# Editing a nanobody against a DUF1330 protein

The target is a DUF1330 domain-containing protein from Actinomycetota.

Target sequence: MPEPQKPLHLCCLLWAHDDTADALTRYEDTVLDLLAEHGGAVVSRVIGAGHDGTPHEVQILSMADRDALDAYLADPRRVALADERDRTIARTDVFEVDIRTGGTSSL

Starting nanobody, numbered sequentially along the chain: QVQLVESGGGLVQAGGSLRLSCAASGFTLGLTYYAWFRRAPGKEREFVAAIKVTDGETFYTDSVKGRFTISRDHAKNTVSLQMNSLRPEDTAVYYCATQDRGTFAVYWGQGTRVTVSA

Backbone model:
């Protein structure tokens, strides 16, 4: 028997085109809502100003496995928005990460 | 990196048929779907049809259901759109699209023009 698979955790860095940061956030609002139907979740999502080459969004996503990720990427509701994605997102960097549960600070 | 080349566009009378083809090359990490979009004069590019790479499931925008059929030849890395019962409102530039599995990047072909005369 193969070893049980742990969840796939991804770090996604997203850069908007000029003047499309709000549209990027709205596009991501729409497509991230689909994750739950594919065994996925947004672990953390942060939105910055995109200054000095920093991404406009950083997202930590959890997916059950690679097949779940493939199903999310090919969801027809997401696919239908591919032109909107292209118009609003200039660059995406995606890479696998391990989520580290840090210690709890004593107060 | 991924390159898509469409062909098969042309002029056709209403009620006629056309078959579009798209050849894909240059992918390294795999693709998740093939899709057709179209851009009518003065409009934004809109979704027409898609086929999933993993299982061949197909999806269509409502206005083309029953008239258009998307299909894939895995051996040749091509996707096709059979367009039957064409209407003047189907007049557009048709684009093939795909998404890289590993980077989420969307790739587009150059487009092929379809003109449907009344």
């Amino acid at each position: 028997m193969p070893e049980p698979q742990k969840p796939l955790h991804l770090c996604c860095l997203l850069w908007a085109h000029d003047d499309t940061a709000d549209a990027l956030t709205r596009y991501e609002d729409t497509v991230l809502d689909l994750l739950a139907e594919h065994g996925g979740a947004v672990v953390s999502r942060v939105i910055g100003a995109g200054h000095d080459g920093t991404p406009h969004e950083v997202q930590i996503l959890s997916m059950a496995d690679r097949d779940a990720l493939d199903a999310y990427l090919a969801d027809p509701r997401r696919v239908a928005l591919a032109d909107e994605r292209d118009r609003t997102i200039a660059r995406t960097d995606v890479f696998e990460v391990d989520i580290r549960t840090g210690g709890t600070s004593s107060l | 990196q991924v390159q898509l080349v469409e062909s098969g566009g042309g002029l056709v009378q209403a009620g006629g048929s056309l078959r579009l083809s798209c050849a894909a090359s240059g992918f390294t990490l795999g693709l998740t779907y093939y899709a057709w979009f179209r851009r009518a004069p003065g409009k934004e590019r809109e979704f027409v049809a898609a086929i999933k790479v993993t299982d061949g499931e197909t999806f269509y925008t409502d206005s083309v259901k029953g008239r258009f059929t998307i299909s894939r030849d895995h051996a040749k890395n091509t996707v096709s759109l059979q367009m039957n019962s064409l209407r003047p409102e189907d007049t557009a530039v048709y684009y093939c699209a795909t998404q890289d599995r590993g980077t989420f990047a969307v790739y587009w072909g150059q487009g092929t023009r379809v003109t449907v005369s009344a």

All structures here are computed rather than measured, so every effect on binding is a prediction.

## 1. T to Q at position 103

In the binder's CDR3 loop, T103 only grazes target T92 and V94. With glutamine there, is predicted binding up, down, or flat?

Up. Q103 merely brushes target L73, so the benefit may be indirect. Binder R101 gains a salt bridge to target D67, binder E44 settles against target R87, and binder T32 moves from target L73 to D70. Meanwhile, binder K52 and Q99 loosen their contacts. This mutant becomes the running best.

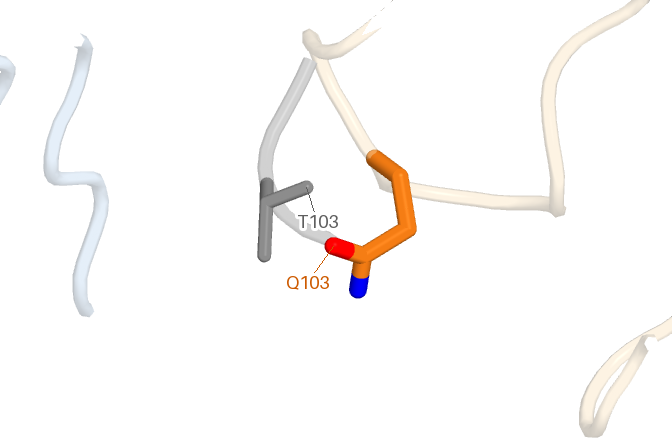
T to Q at position 103, with the old side chain gray and the new one orange; target residues, blue in these close-ups, are too distant to appear here. Here and below, any dashes link polar atoms that lie close in one sampled model; a bond that most other predictions lack is treated as absent in the text.

## 2. T to F at position 32

Binder T32, in CDR1, rests against target D70. Is the phenylalanine mutant predicted to bind more strongly than the running best?

No, more weakly. F32 lies against target L73 and A74 instead, and binder G102 loses its backbone hydrogen bond to target D70. The ring may be too bulky to sit where threonine does, and T32 stays.

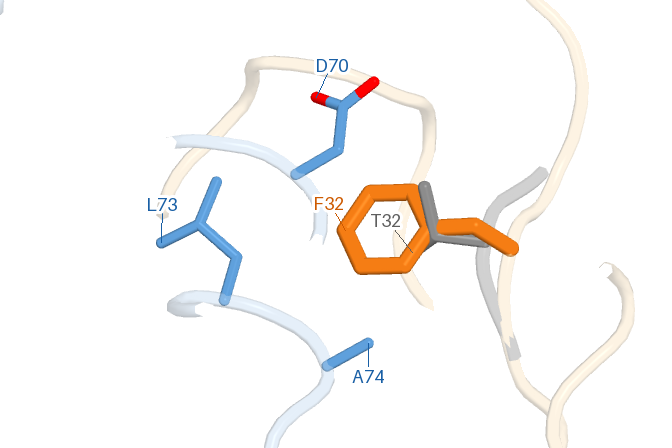
T to F at position 32, with target D70, L73 and A74.

## 3. T to V at position 32

The same threonine beside target D70 now becomes valine. Does this reduce predicted binding?

No, binding holds in the model. V32 keeps the contact with target D70, probably because valine has nearly the shape of threonine. Polar contacts elsewhere are both lost and gained, and the edit is not carried forward here.

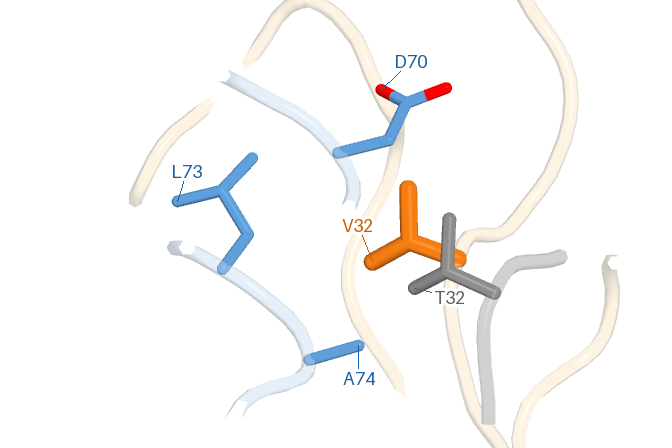
T to V at position 32, with target D70, L73 and A74.

## 4. T to A at position 54

Binder T54, in CDR2, makes no lasting contact with the target. What is the predicted effect of alanine on binding?

Neutral. A54 also stays clear of the target, so trimming this side chain probably removes nothing the interface uses. The running best is unchanged.

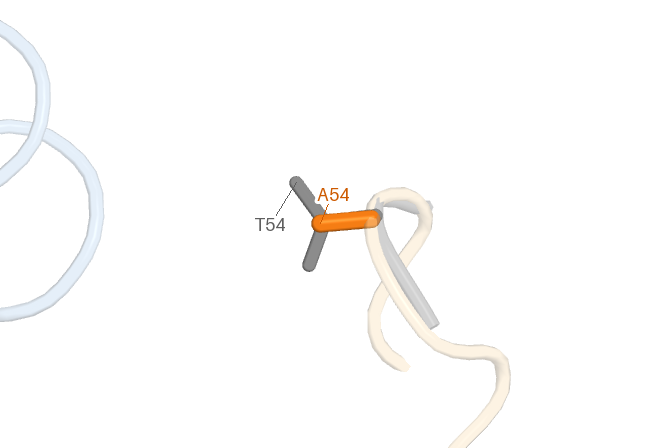
T to A at position 54, with no target residue near enough to draw.

## 5. Q to S at position 99

Binder Q99, in CDR3, lightly touches target L73 and R78. Does shortening it to serine damage predicted binding?

It doesn't; computed binding is stable. S99 has no steady partner, and binder E44 stops packing against target R87. The glutamine's light contacts seem to contribute little, but with nothing gained, Q99 stays.

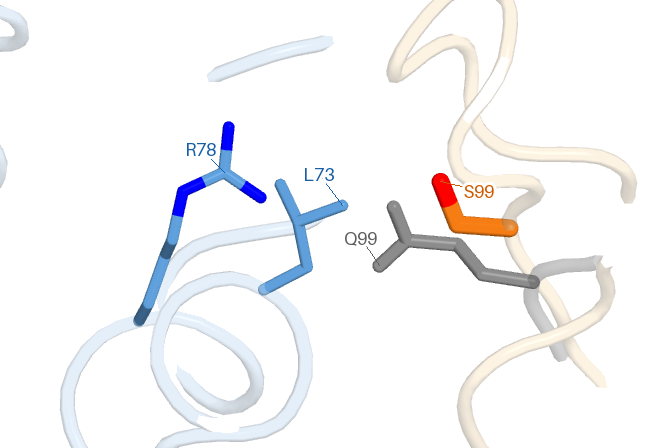
Q to S at position 99, with target L73 and R78.

## 6. F to Y at position 59

Binder F59, in CDR2, lies against target P76. Does tyrosine send predicted binding up or down, or leave it flat?

Flat. Y59 meets the same proline. Aromatic faces pair well with proline rings, and the added hydroxyl apparently makes little difference. F59 is retained.

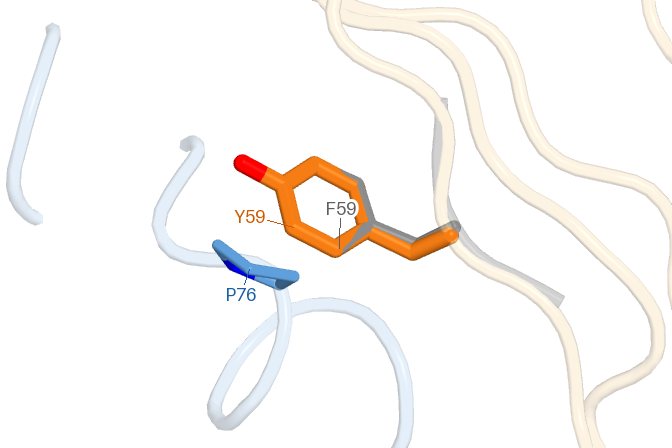
F to Y at position 59, with target P76.

## 7. F to W at position 59 and Q to L at position 99

Binder F59 covers target P76, while binder Q99 skims target L73 and R78. Is this double mutant expected to bind more strongly than the running best?

No, far more weakly. W59 still meets target P76, and L99 presses against target L73. Binder F104 gains a backbone hydrogen bond to target R85, but packing on target A80 and R87 and the salt bridge to target D67 are lost. The larger ring or the branched leucine may disturb the fit, though their effects cannot be separated. Both edits are dropped.

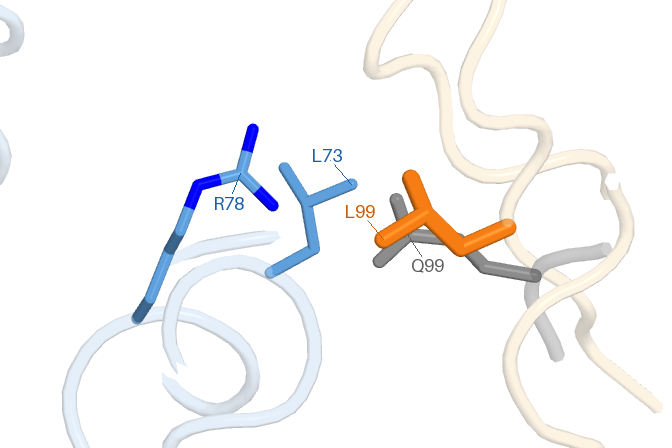
Q to L at position 99, with target L73 and R78.

## 8. Y to N at position 33

Binder Y33, in CDR1, packs against the target's helical residues A74 and V79. Does asparagine reduce predicted binding?

Yes, greatly. N33 only grazes target L73 and A74, and contacts with target D67, D83 and R87 fall away elsewhere. A short polar amide probably cannot cover this hydrophobic patch as the ring does. Y33 stays.

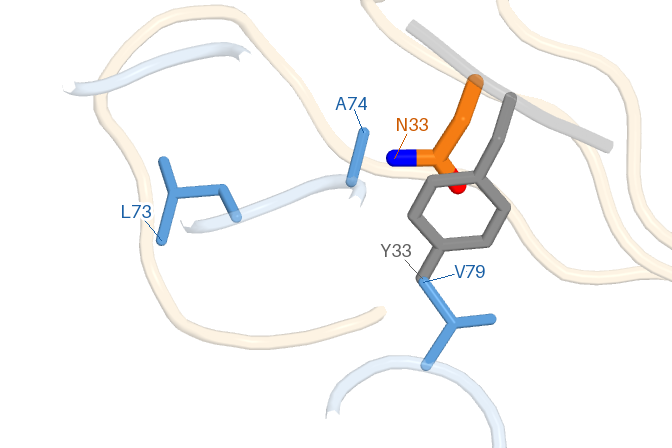
Y to N at position 33, with target L73, A74 and V79.

## 9. A to I at position 50

Binder A50, in CDR2, just reaches target V79. What verdict describes isoleucine's predicted effect on binding?

Neutral. I50 packs against target P76 and V79, while binder F37 trades target D83 for V79 and binder E44 loses its packing on target R87. The gains and losses may cancel, and the running best stands.

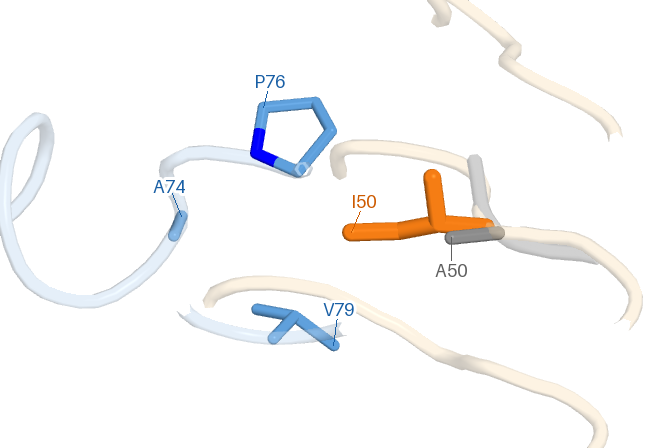
A to I at position 50, with target A74, P76 and V79.

## 10. Y to F at position 33 and K to I at position 52

Binder Y33 sits on target A74 and V79, and binder K52, in CDR2, brushes that same alanine. Do these edits damage predicted binding?

They do; computed binding suffers badly. The mutant cannot be placed reliably on the target, so there are no contacts to explain the result. Losing the tyrosine's hydroxyl, the lysine's charge, or both could matter. Neither edit is kept.

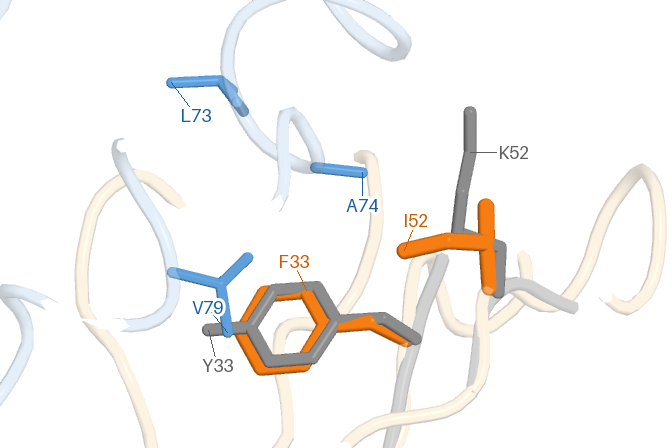
Y to F at position 33 and K to I at position 52, laid onto the earlier design's pose, with target L73, A74 and V79.

## 11. R to Y at position 101

Binder R101, in CDR3, forms salt bridges with target D67 and D70 and leans on the latter. With tyrosine, is predicted binding up, down, or flat?

Flat. Y101 packs against target R66 and D70 and hydrogen-bonds to target D67. These contacts plausibly make up for the salt bridges, suggesting that a positive charge is optional here. R101 remains.

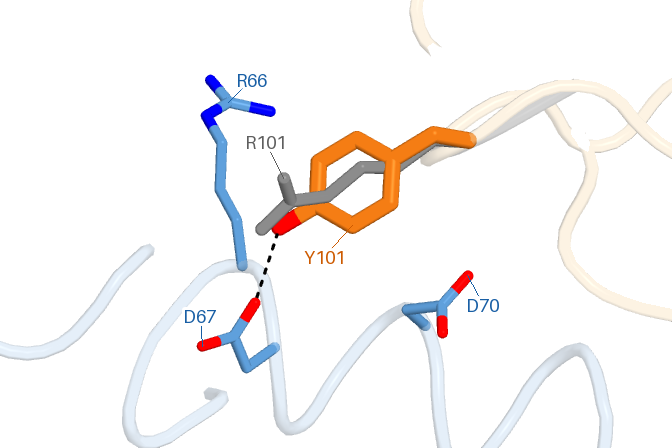
R to Y at position 101, with target R66, D67 and D70.

## 12. R to F at position 101 and F to Y at position 104

Binder R101 pairs with target D67 and D70, while F104, in the same loop, nestles among target C12, L69, L73, T92 and V94. Is this mutant a stronger predicted binder than the running best?

No, a much weaker one. F101 rests on target D70 without salt bridges, and Y104 keeps only target V94. Binder T32 and G102 also lose their hold on target D70. A hydroxyl may fit poorly in the largely hydrophobic pocket, but the loss of polar bonding at position 101 could contribute too. Both edits are discarded.

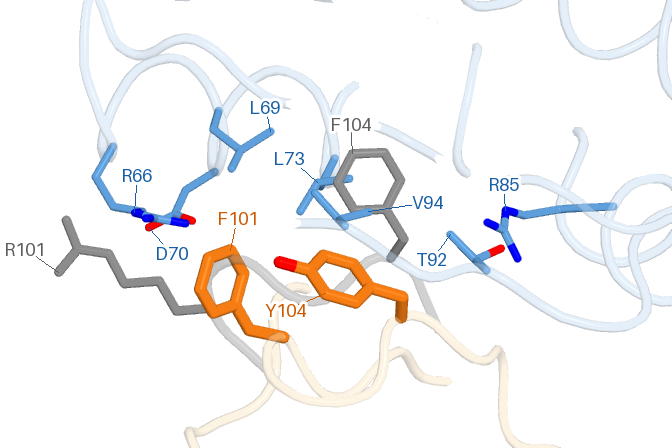
R to F at position 101 and F to Y at position 104, with target residues including L69, D70, L73, T92 and V94.

## 13. Q to W at position 99 and G to N at position 102

In the binder's CDR3, Q99 grazes target L73 and R78, and G102 makes a backbone hydrogen bond to target D70. Do these edits reduce predicted binding?

Yes, sharply. W99 packs against target L73, A74 and V79 and hydrogen-bonds to that leucine's backbone, while N102 bonds backbone to backbone with target V94. However, the pose shifts: binder Y33 leaves target V79, binder F37 leaves target A80 and A82, and binder R101 nears the like-charged target R66. The added bulk, the lost flexibility of glycine, or both may force this move. The running best stands.

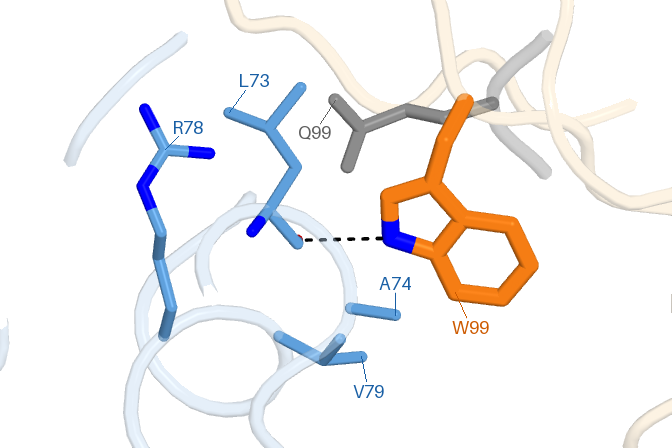
Q to W at position 99, with target L73, A74, R78 and V79.

## 14. R to K at position 101 and F to E at position 104

Binder R101 bridges to target D67 and D70, and binder F104 fills the pocket around target L69, L73 and V94. What is this pair's predicted effect on binding?

Negative, and strongly so. K101 touches target D70 but forms no salt bridge. E104 forms salt bridges with target R78 and R85 and still meets target T92 and V94, yet it gives up target C12, L69 and L73 and approaches the like-charged target E28. The new ion pairs probably cannot repay the lost hydrophobic packing, although neither edit is tested alone. Both are dropped.

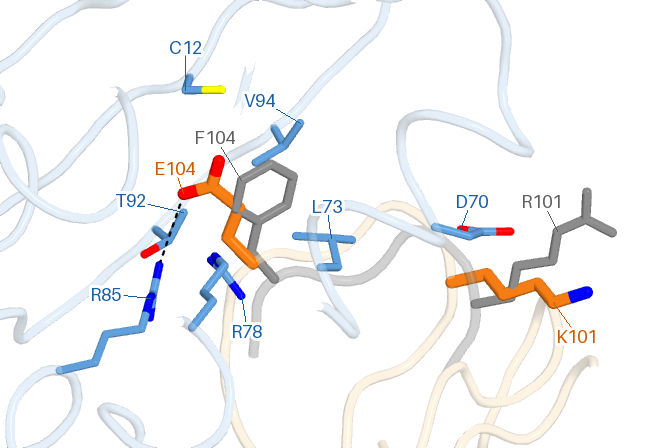
R to K at position 101 and F to E at position 104, with target residues including C12, D70, L73, R78 and R85.

## 15. D to H at position 100

Binder D100, in CDR3, has no steady partner on the target. Does histidine damage predicted binding?

It doesn't; computed binding improves. H100 has no steady partner either. Binder T32, F47 and K52 gain packing on target L73, V79 and A74, respectively, while binder R101 and G102 lose some contact with the target's D67 and D70 patch. Direct contacts do not explain the gain, though removing the negative charge may let the loop settle differently. This mutant becomes the running best.

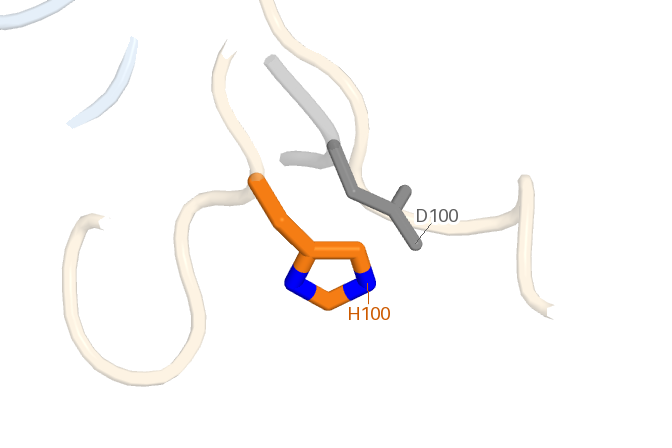
D to H at position 100, with no target residue near enough to draw.

## 16. T to V at position 32 and V to I at position 106

Binder T32 now rests on target D70 and L73, and binder V106, in CDR3, just reaches target R85. With both edits, is predicted binding up, down, or flat?

Up. V32 keeps the same partners, I106 packs against target A82 and R85, and binder W108 gains a hydrogen bond to target D86. The longer isoleucine may fill spare room along the helix. V32 alone is neutral in mutant 3, but that design lacks H100, so the credit belongs to the pair. Both edits are kept.

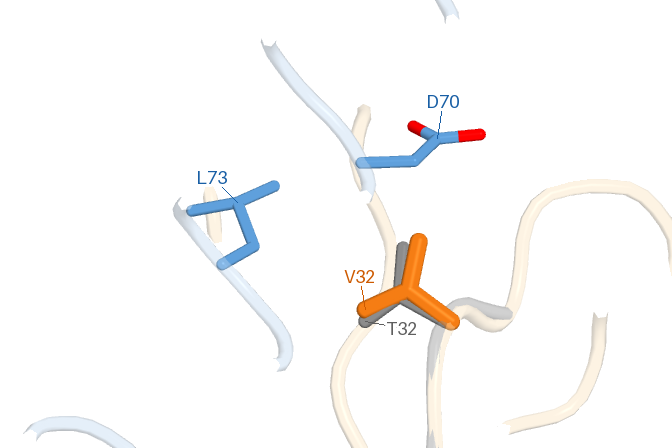
T to V at position 32, with target D70 and L73.

## The final design

Mutant 16 is the overall best, with far better predicted binding than the start. It carries T to V at position 32, D to H at position 100, T to Q at position 103 and V to I at position 106.

Final sequence: QVQLVESGGGLVQAGGSLRLSCAASGFTLGLVYYAWFRRAPGKEREFVAAIKVTDGETFYTDSVKGRFTISRDHAKNTVSLQMNSLRPEDTAVYYCATQHRGQFAIYWGQGTRVTVSA

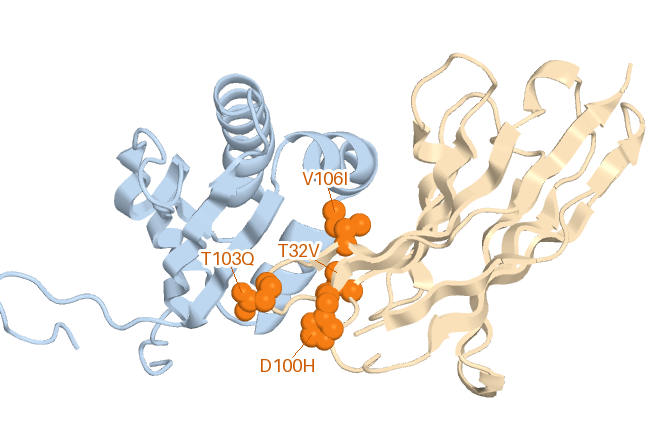
The whole final complex, with the target pale blue, the binder pale orange and the side chains that differ from the start as orange spheres.

## What this target wants from a binder

The predictions favor aromatic side chains on the target's hydrophobic surfaces: binder Y33 over target L73, A74 and V79, and binder F104 among target C12, L69, L73, T92 and V94. Every mutant that alters either fares far worse, although only Y33 is changed alone.

Around these, the models favor a compact residue at binder position 32, F or Y at 59, histidine at 100, glutamine at 103, and isoleucine at 106 together with V32. In the final model, binder Q103 packs against target D93 and hydrogen-bonds to the backbone of target V94. Binder position 101 accepts R or Y, both able to bond with the target's acidic patch.

The binder's unedited framework also takes part in the modelled interface. Its F37, F47 and W108 cover target V79, A80, A82 and D83, while binder E44 and R45 form salt bridges with target R87 and D83, respectively.

The predictions argue against a large ring at binder position 32 and a small polar residue at 33. Less certainly, because the evidence comes from paired edits, they disfavor added polarity at 104 and bulky hydrophobic residues at 99. Added contacts tend not to improve predicted binding when they displace the existing hydrophobic fit.